Designing a minibinder against an acyl carrier protein

A leucine sits among acidic side chains on a helix of the target, the acyl carrier protein of Streptomyces achromogenes. Here a 90-residue minibinder directed at that surface is altered one mutant at a time, and each mutant is compared with the parent, the best design so far. All structures and outcomes are computed predictions, and none has been checked by experiment.

Target sequence: MNYDDLAGLLVRMFDIDPVDLSPGTTLQQLDLDSLASVELAVACNEQFNTAVEETSFTPEHRLADIVTLLRPTGPSHQPNPRTGQGTKTDTDKQRQRRGR

Starting binder: SSKKEERALRRLAVIKRLISKLPKEIQEKFADYIEAIDNVPPEDAEELIEAIRRKTDQLADEYEKKGKPTEALRALRNIFGGKAFAKLPN

A model of the two together, with the target as the first chain:
């Protein structure tokens, strides 16, 4: 996931004008409160298959900082940690390969 | 419903998630509010958010006066405290 992915999510969730977003913009500058920061973390974990602690964002975090927090520790193309709660739950756990 | 009402419903879902992480005794103090979240009309969602905020304040004050542990309630109160400030003491 990258900055553009995060920016798109912010526009969708909070109706933010994209011209107001930059990597140096903080959550405080976007006028997002504590509940909104948790809402964002939850959405990031669901949309990007990350596992950030839901209350770890702070008003001083820049969007670039959040991108870094959401980056996997491995290569840029992470193996899918499909075991989290999120999309599939207990259905199509790993069968994406054989779409028959 | 309006964009503001839809956001209020998402905020209530977050509040429900946060309460579910608290000690069971504390969760029970919010039981009626949790049921209300599941049934709230969108136009009433913001009032419900405020009611939960007031309940959190009330419980934190009660626990402090009774000498009961307040860490979980103070953490929840901080999340209602405005500005995007979501640190929980640990």
């Amino acid at each position: 996931m990258n900055y553009d992915d995060l920016a798109g999510l912010l526009v969708r969730m909070f109706d933010i004008d994209p011209v107001d977003l930059s990597p140096g913009t903080t959550l405080q500058q976007l006028d997002l409160d504590s509940l909104a920061s948790v809402e964002l973390a939850v959405a990031c974990n669901e949309q990007f298959n990350t596992a950030v602690e839901e209350t770890s964002f702070t008003p001083e975090h820049r969007l670039a900082d959040i991108v870094t927090l959401l980056r996997p520790t491995g290569p840029s193309h992470q193996p899918n940690p499909r075991t989290g709660q999120g999309t599939k739950t207990d259905t199509d756990k790993q069968r994406q390969r054989r779409g028959r | 419903s309006s964009k503001k009402e839809e956001r209020a419903l998402r905020r209530l879902a977050v509040i429900k998630r946060l309460i579910s992480k608290l000690p069971k005794e504390i969760q029970e103090k919010f039981a009626d509010y949790i049921e209300a979240i599941d049934n709230v009309p969108p136009e009433d969602a913001e009032e419900l958010i405020e009611a939960i905020r007031r309940k959190t304040d009330q419980l934190a004050d009660e626990y402090e006066k009774k000498g009961k542990p307040t860490e979980a309630l103070r953490a929840l109160r901080n999340i209602f405290g405005g500005k995007a400030f979501a640190k929980l003491p640990n």

In the starting model, Val14, Ile15 and Leu18 of the binder's first helix and Ile79 of its fourth cover a nonpolar patch formed by target Leu35 and Val38. Around it, binder Lys3 forms a salt bridge with target Asp15, Arg11 with target Asp33, and both Arg17 and Lys21 with target Glu54.

Mutant 1. Phenylalanine in place of Ile15 gives a poorer predicted binder. The isoleucine rests against target Leu35, whereas the mutant cannot be placed reliably on the target. The aromatic ring may be too bulky for this space.

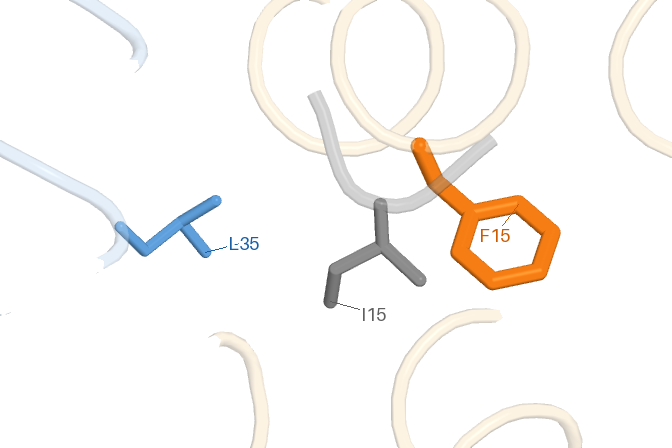
Phenylalanine in place of Ile15 beside target Leu35, with the old side chain gray, the new one orange and the target blue. Throughout, dashed lines are the polar contacts of just the one model drawn; only those that persist from model to model count as bonds in the text.

Mutant 2. Arginine in place of Lys83 is predicted to be neutral, and the parent stays. Either residue at this loop position hydrogen-bonds to target Ser34 through its backbone, which probably explains why the exchange matters so little.

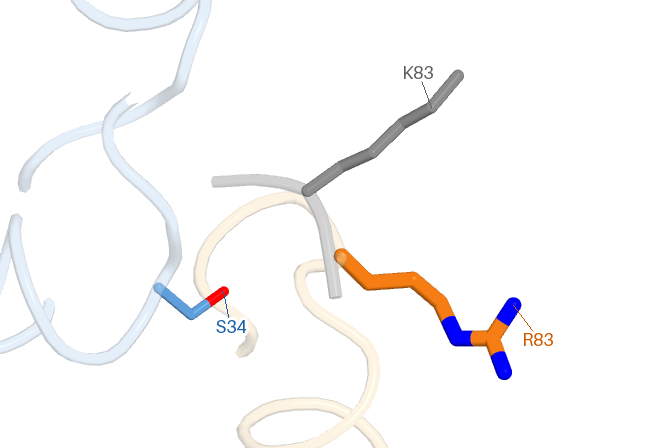
Arginine in place of Lys83 near target Ser34, with the parent laid onto the mutant's pose.

Mutant 3. Valine in place of Ile79 is predicted to be tolerated, but brings no gain and is not kept. The smaller side chain still meets target Leu35 and adds Ser34, while binder Ala84 loses contact with target Pro59. These small changes may offset each other.

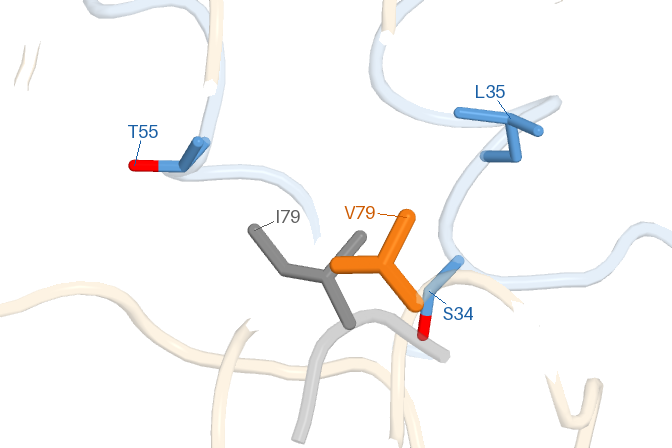
Valine in place of Ile79, with target Ser34, Leu35 and Thr55.

Mutant 4. Leucine in place of Ile79, tryptophan in place of Phe80, threonine in place of Ala84 and phenylalanine in place of Leu88 are together predicted to be neutral. Leu79 stays against target Leu35 and adds a hydrogen bond between their backbones, while Trp80 only grazes that leucine. In the binder's final loop, Phe88 settles on target Thr55 and the Ala86 backbone bonds to target Ser34, but Thr84 leaves target Pro59. New contacts do not necessarily make a better design, and the parent is retained.

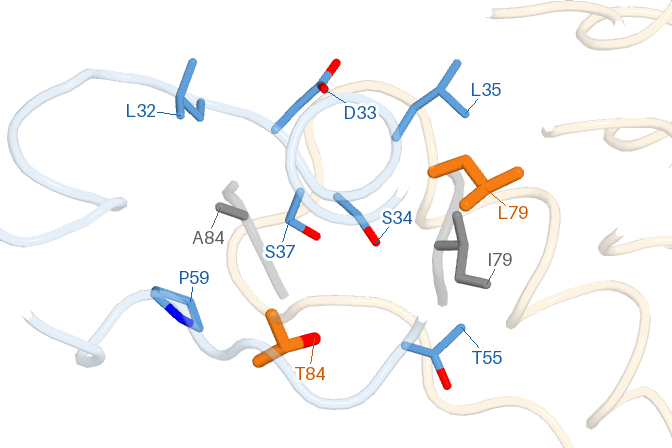
Leucine in place of Ile79 and threonine in place of Ala84, with target Ser34, Leu35, Thr55 and Pro59.

Mutant 5. With threonine in place of Val14, arginine in place of Lys29, asparagine in place of Phe85 and alanine in place of Pro89, the modelled interface improves. The binder shifts, so that Thr14 reaches target Leu35 as well as Val38 and Glu39, and Ile79 gains target Val38. Loop positions 84 and 85 release target Pro59, with Asn85 just brushing target Glu60, while positions 29 and 89 make no lasting contact. Fuller coverage of the nonpolar patch may be the reason, although no single substitution can be credited. This mutant becomes the parent.

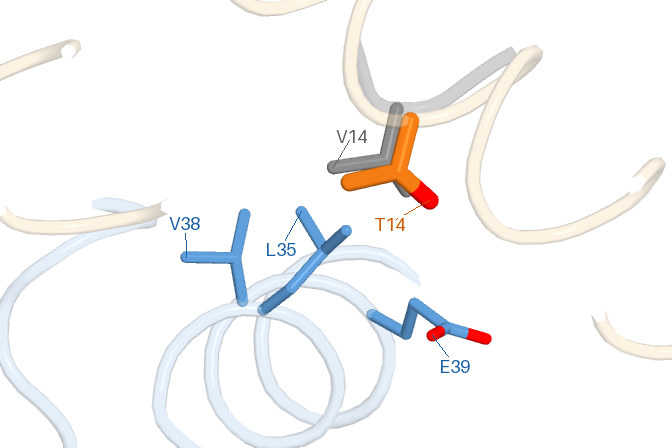
Threonine in place of Val14, with target Leu35, Val38 and Glu39.

Mutant 6. Glycine in place of Arg11, valine in place of Thr14, aspartate in place of Ile79 and leucine in place of Ala84 make a far poorer predicted binder. Glycine forfeits the salt bridge to target Asp33, and in the shifted pose Asp79 leaves target Ser34, Leu35 and Val38 for Thr55. Val14 keeps the threonine's contacts, and Leu84 gains target Leu32, Asp33, Ser34 and Pro59. That gain apparently cannot make up for a lost charge pair and a less covered patch.

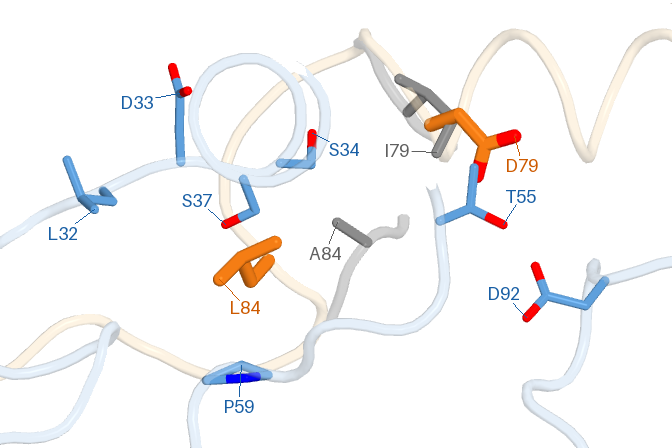
Leucine in place of Ala84 and aspartate in place of Ile79 near target Asp33, Ser34, Thr55 and Pro59, with the parent laid onto the mutant's pose.

Mutant 7. Aspartate in place of Lys3, phenylalanine in place of Arg11, tyrosine in place of Arg17 and leucine in place of Ile79 are predicted to be severely damaging. No dependable pose emerges. In the parent, the replaced basic residues pair with target Asp15, Asp33 and Glu54, so their loss is a likelier cause than Leu79, which is tolerated in mutant 4.

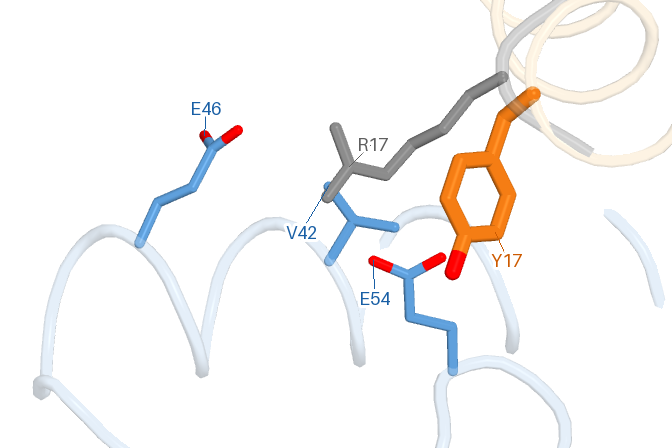
Tyrosine in place of Arg17 near target Val42, Glu46 and Glu54, with the mutant laid onto the parent's pose.

Mutant 8. With asparagine in place of Lys3, arginine in place of Lys21, serine in place of Asn78 and histidine in place of Leu88, the modelled interface deteriorates. Arg21 keeps the bridge to target Glu54 and adds Glu53, but the short, neutral Asn3 loses the bridge to target Asp15. Position 78 still skims target Ser34, and position 88 remains unengaged. The loss at position 3 plausibly outweighs the gain at 21.

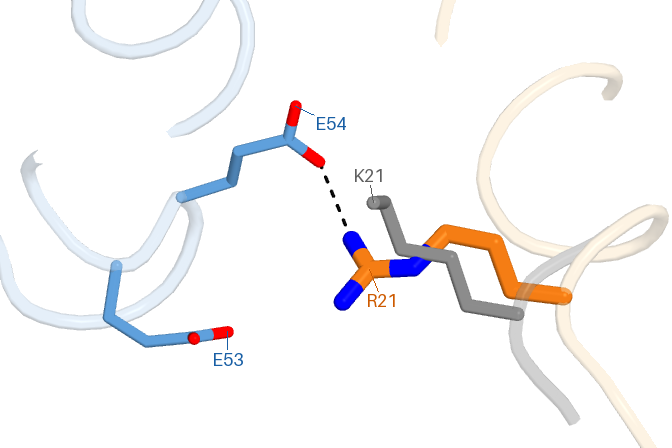
Arginine in place of Lys21, with target Glu53 and Glu54.

Mutant 9. Tyrosine in place of both Arg10 and Arg17 is predicted to be strongly deleterious. In the parent, Arg10 bridges to target Glu39 and hydrogen-bonds to the backbone of target Met13, whereas Tyr10 scarcely reaches that glutamate. Tyr17 still lies against target Val42 but loses Glu54. Tyrosine can evidently imitate some of arginine's packing, but it lacks the charge.

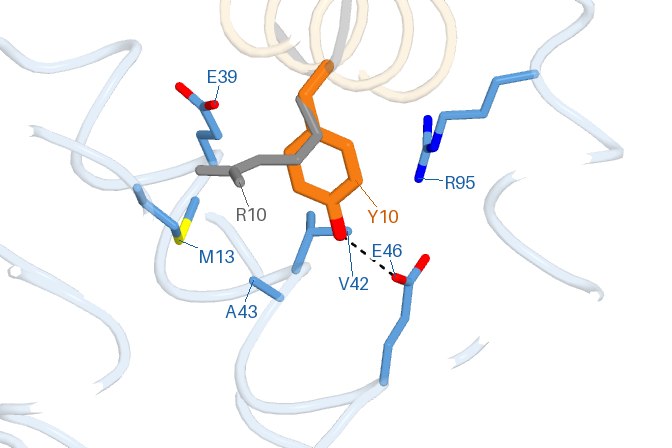
Tyrosine in place of Arg10 near target Met13, Glu39 and Val42, with the parent laid onto the mutant's pose.

Mutant 10. Alanine in place of Glu6 is predicted to be beneficial and is carried forward. Neither residue makes steady contact with the target, so contacts do not explain the result. Alanine may stabilize the first helix, or removing a negative charge may ease repulsion from the acidic site.

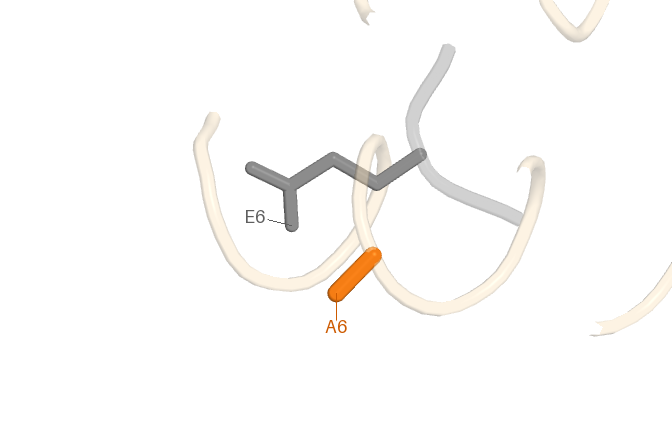
Alanine in place of Glu6, with no target residue close enough to draw.

Mutant 11. Alanine in place of both Glu46 and Glu47 of the binder yields a better predicted binder, which becomes the parent. These third-helix positions are off the interface before and after, yet the pose adjusts. Ile79 gains a backbone-to-backbone hydrogen bond with target Leu35, while the backbone of binder Gly82 loses its bond to target Ser34. Reduced negative charge is again a possible explanation.

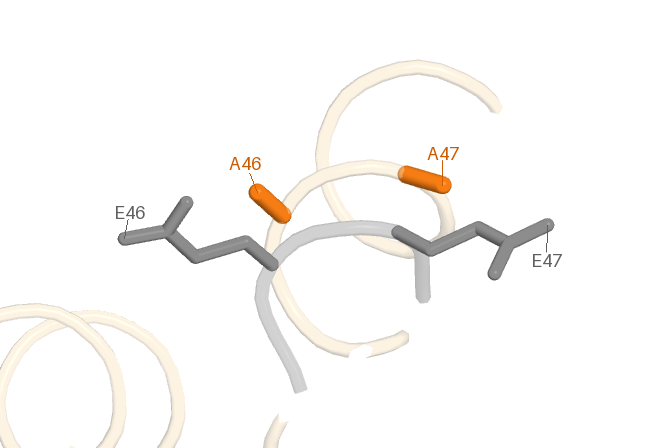
Alanine in place of binder Glu46 and Glu47, with no target residue close enough to draw.

Mutant 12. With arginine in place of Lys3, lysine in place of Arg10, leucine in place of Ile79 and tyrosine in place of Lys83, the modelled interface deteriorates sharply. The mutant's placement is too uncertain to read contacts from. In the parent, Lys3 pairs with target Asp15, Arg10 with target Glu39, and Ile79 covers the nonpolar patch, while Lys83 is now free. Even conservative exchanges may upset this geometry, though their effects cannot be separated here.

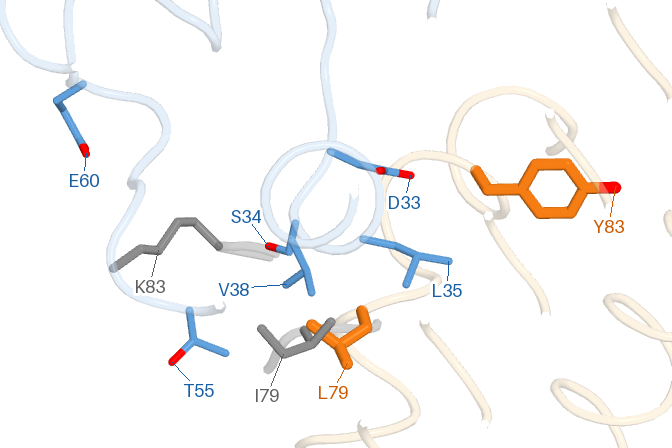
Leucine in place of Ile79 and tyrosine in place of Lys83, with target Ser34, Leu35, Val38 and Glu60.

Mutant 13. Phenylalanine in place of Leu76 is predicted to be highly damaging. Neither side chain holds a contact with the target, but the binder moves and Ile79 loses target Val38. The larger ring may disturb how the fourth helix sits within the binder.

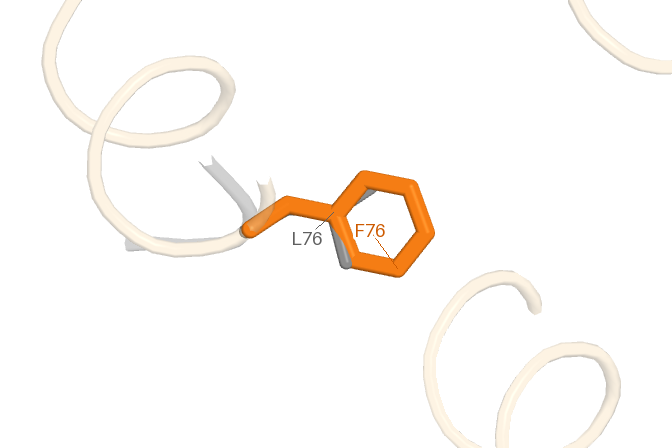
Phenylalanine in place of Leu76, with no target residue near enough to show.

Mutant 14. Aspartate in place of Asn78 makes a much poorer predicted binder. The asparagine's glancing contact with target Ser34 disappears and the pose changes. So faint a contact hardly explains the outcome, and since the side chains are similar in size, the added negative charge is a reasonable suspect.

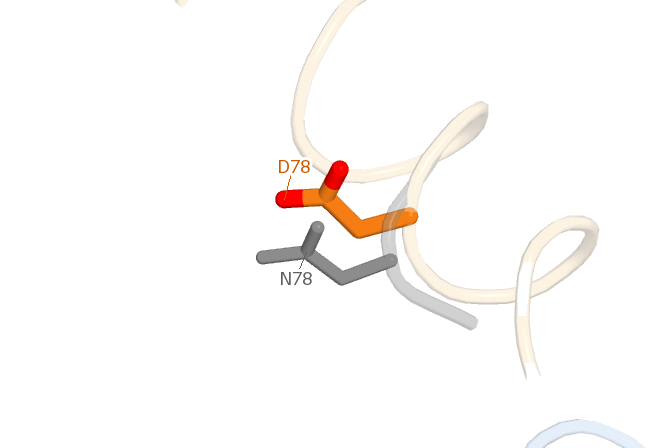
Aspartate in place of Asn78, with no target residue near enough to show.

Mutant 15. Methionine in place of Arg11, valine in place of Ile15, asparagine in place of Lys21 and arginine in place of Lys83 are predicted to be very deleterious. Met11 and Val15 still touch target Leu35, and position 83 stays free. However, the bridges from position 11 to target Asp33 and from 21 to target Glu54 vanish, and as the binder shifts, Lys3 no longer packs against target Asp15. Nonpolar contact alone seems insufficient.

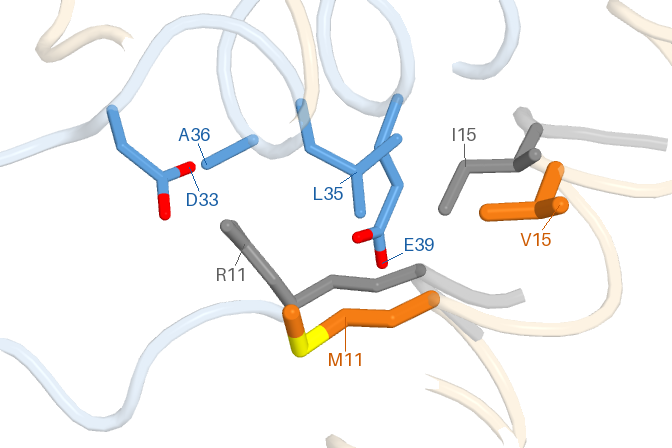
Methionine in place of Arg11 and valine in place of Ile15, with target Asp33, Leu35, Ala36 and Glu39.

Mutant 16. Valine in place of Ile34 and leucine in place of Ala75 give a poorer predicted binder. These positions, in the binder's second and fourth helices, have no stable target contact in either design. The pose does shift, perhaps because the binder's internal packing changes.

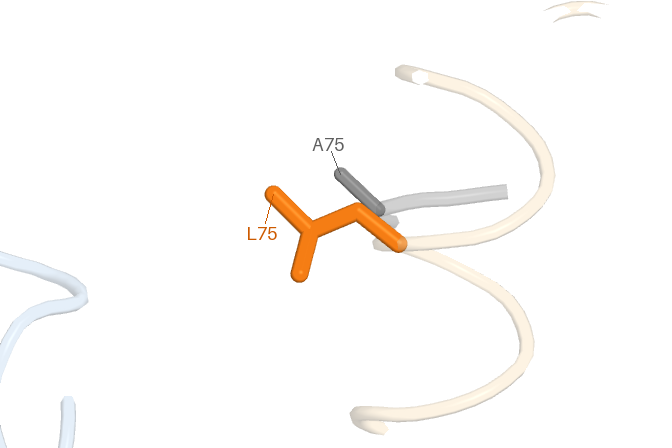
Leucine in place of Ala75, with no target residue close enough to draw.

Mutant 17. With aspartate in place of Lys3, histidine in place of Arg10, valine in place of Arg11 and phenylalanine in place of Lys83, the modelled interface deteriorates greatly. No trustworthy arrangement of the complex results. The parent's bridges from positions 3, 10 and 11 to target Asp15, Glu39 and Asp33 all lose their basic partner, and Asp3 may also repel target Asp15.

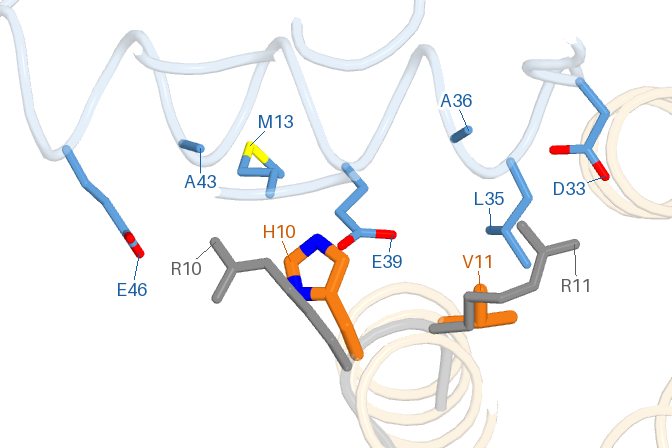
Histidine in place of Arg10 and valine in place of Arg11 near target Met13, Asp33, Leu35 and Glu39, with the mutant laid onto the parent's pose.

Mutant 18. Lysine in place of Arg10 is predicted to be severely damaging. Arginine lies against target Met13 and bridges to Glu39, whereas lysine makes only marginal contact with that glutamate. The binder shifts, and Lys3 loses its packing against target Asp15. Because the charge is unchanged, arginine's longer reach and broad guanidinium group probably matter, which could also account for mutant 12.

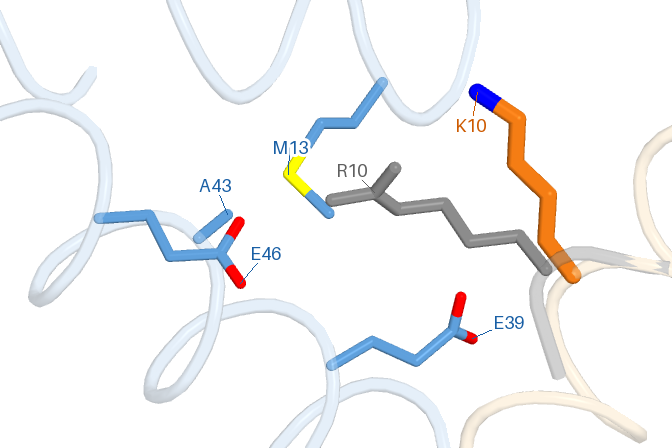
Lysine in place of Arg10, with target Met13, Glu39, Ala43 and Glu46.

The best design is mutant 11, a far better predicted binder than the starting design, with a confidently modelled interface. It carries Ala6, Thr14, Arg29, Ala46, Ala47, Asn85 and Ala89.

Final binder: SSKKEARALRRLATIKRLISKLPKEIQERFADYIEAIDNVPPEDAAALIEAIRRKTDQLADEYEKKGKPTEALRALRNIFGGKANAKLAN

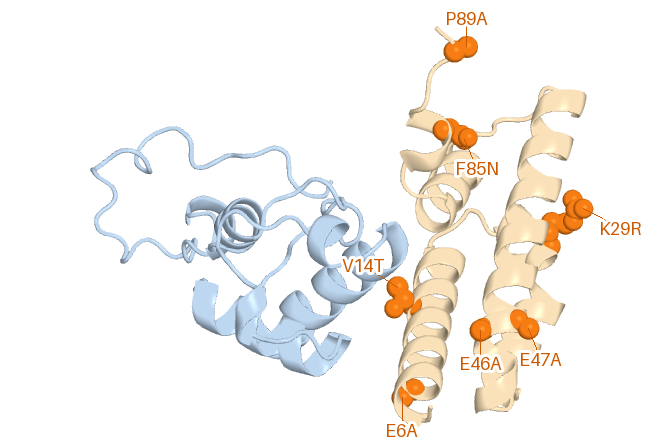
The whole final complex, with the target pale blue, the binder pale orange and side chains that differ from the start as orange spheres.

The predictions favor a binder that covers target Leu35 and Val38 with moderately sized side chains: threonine at 14 and aliphatic residues at 15, 18 and 79, the last also making a backbone hydrogen bond. Around that patch they favor basic residues along the first helix, with Lys3 facing target Asp15, Arg7 and Arg10 facing target Glu39, Arg11 facing target Asp33, and Arg17 and Lys21 facing target Glu54. The case for arginine is clearest at position 10, while support for the other basic residues comes from modelled contacts or combined substitutions.

Away from the contacts, the predictions prefer alanine to glutamate at binder position 6 and at 46 and 47 taken together. They argue against aspartate at 78, against phenylalanine at 15 or 76, and against trading the salt-bridging residues for neutral or acidic ones.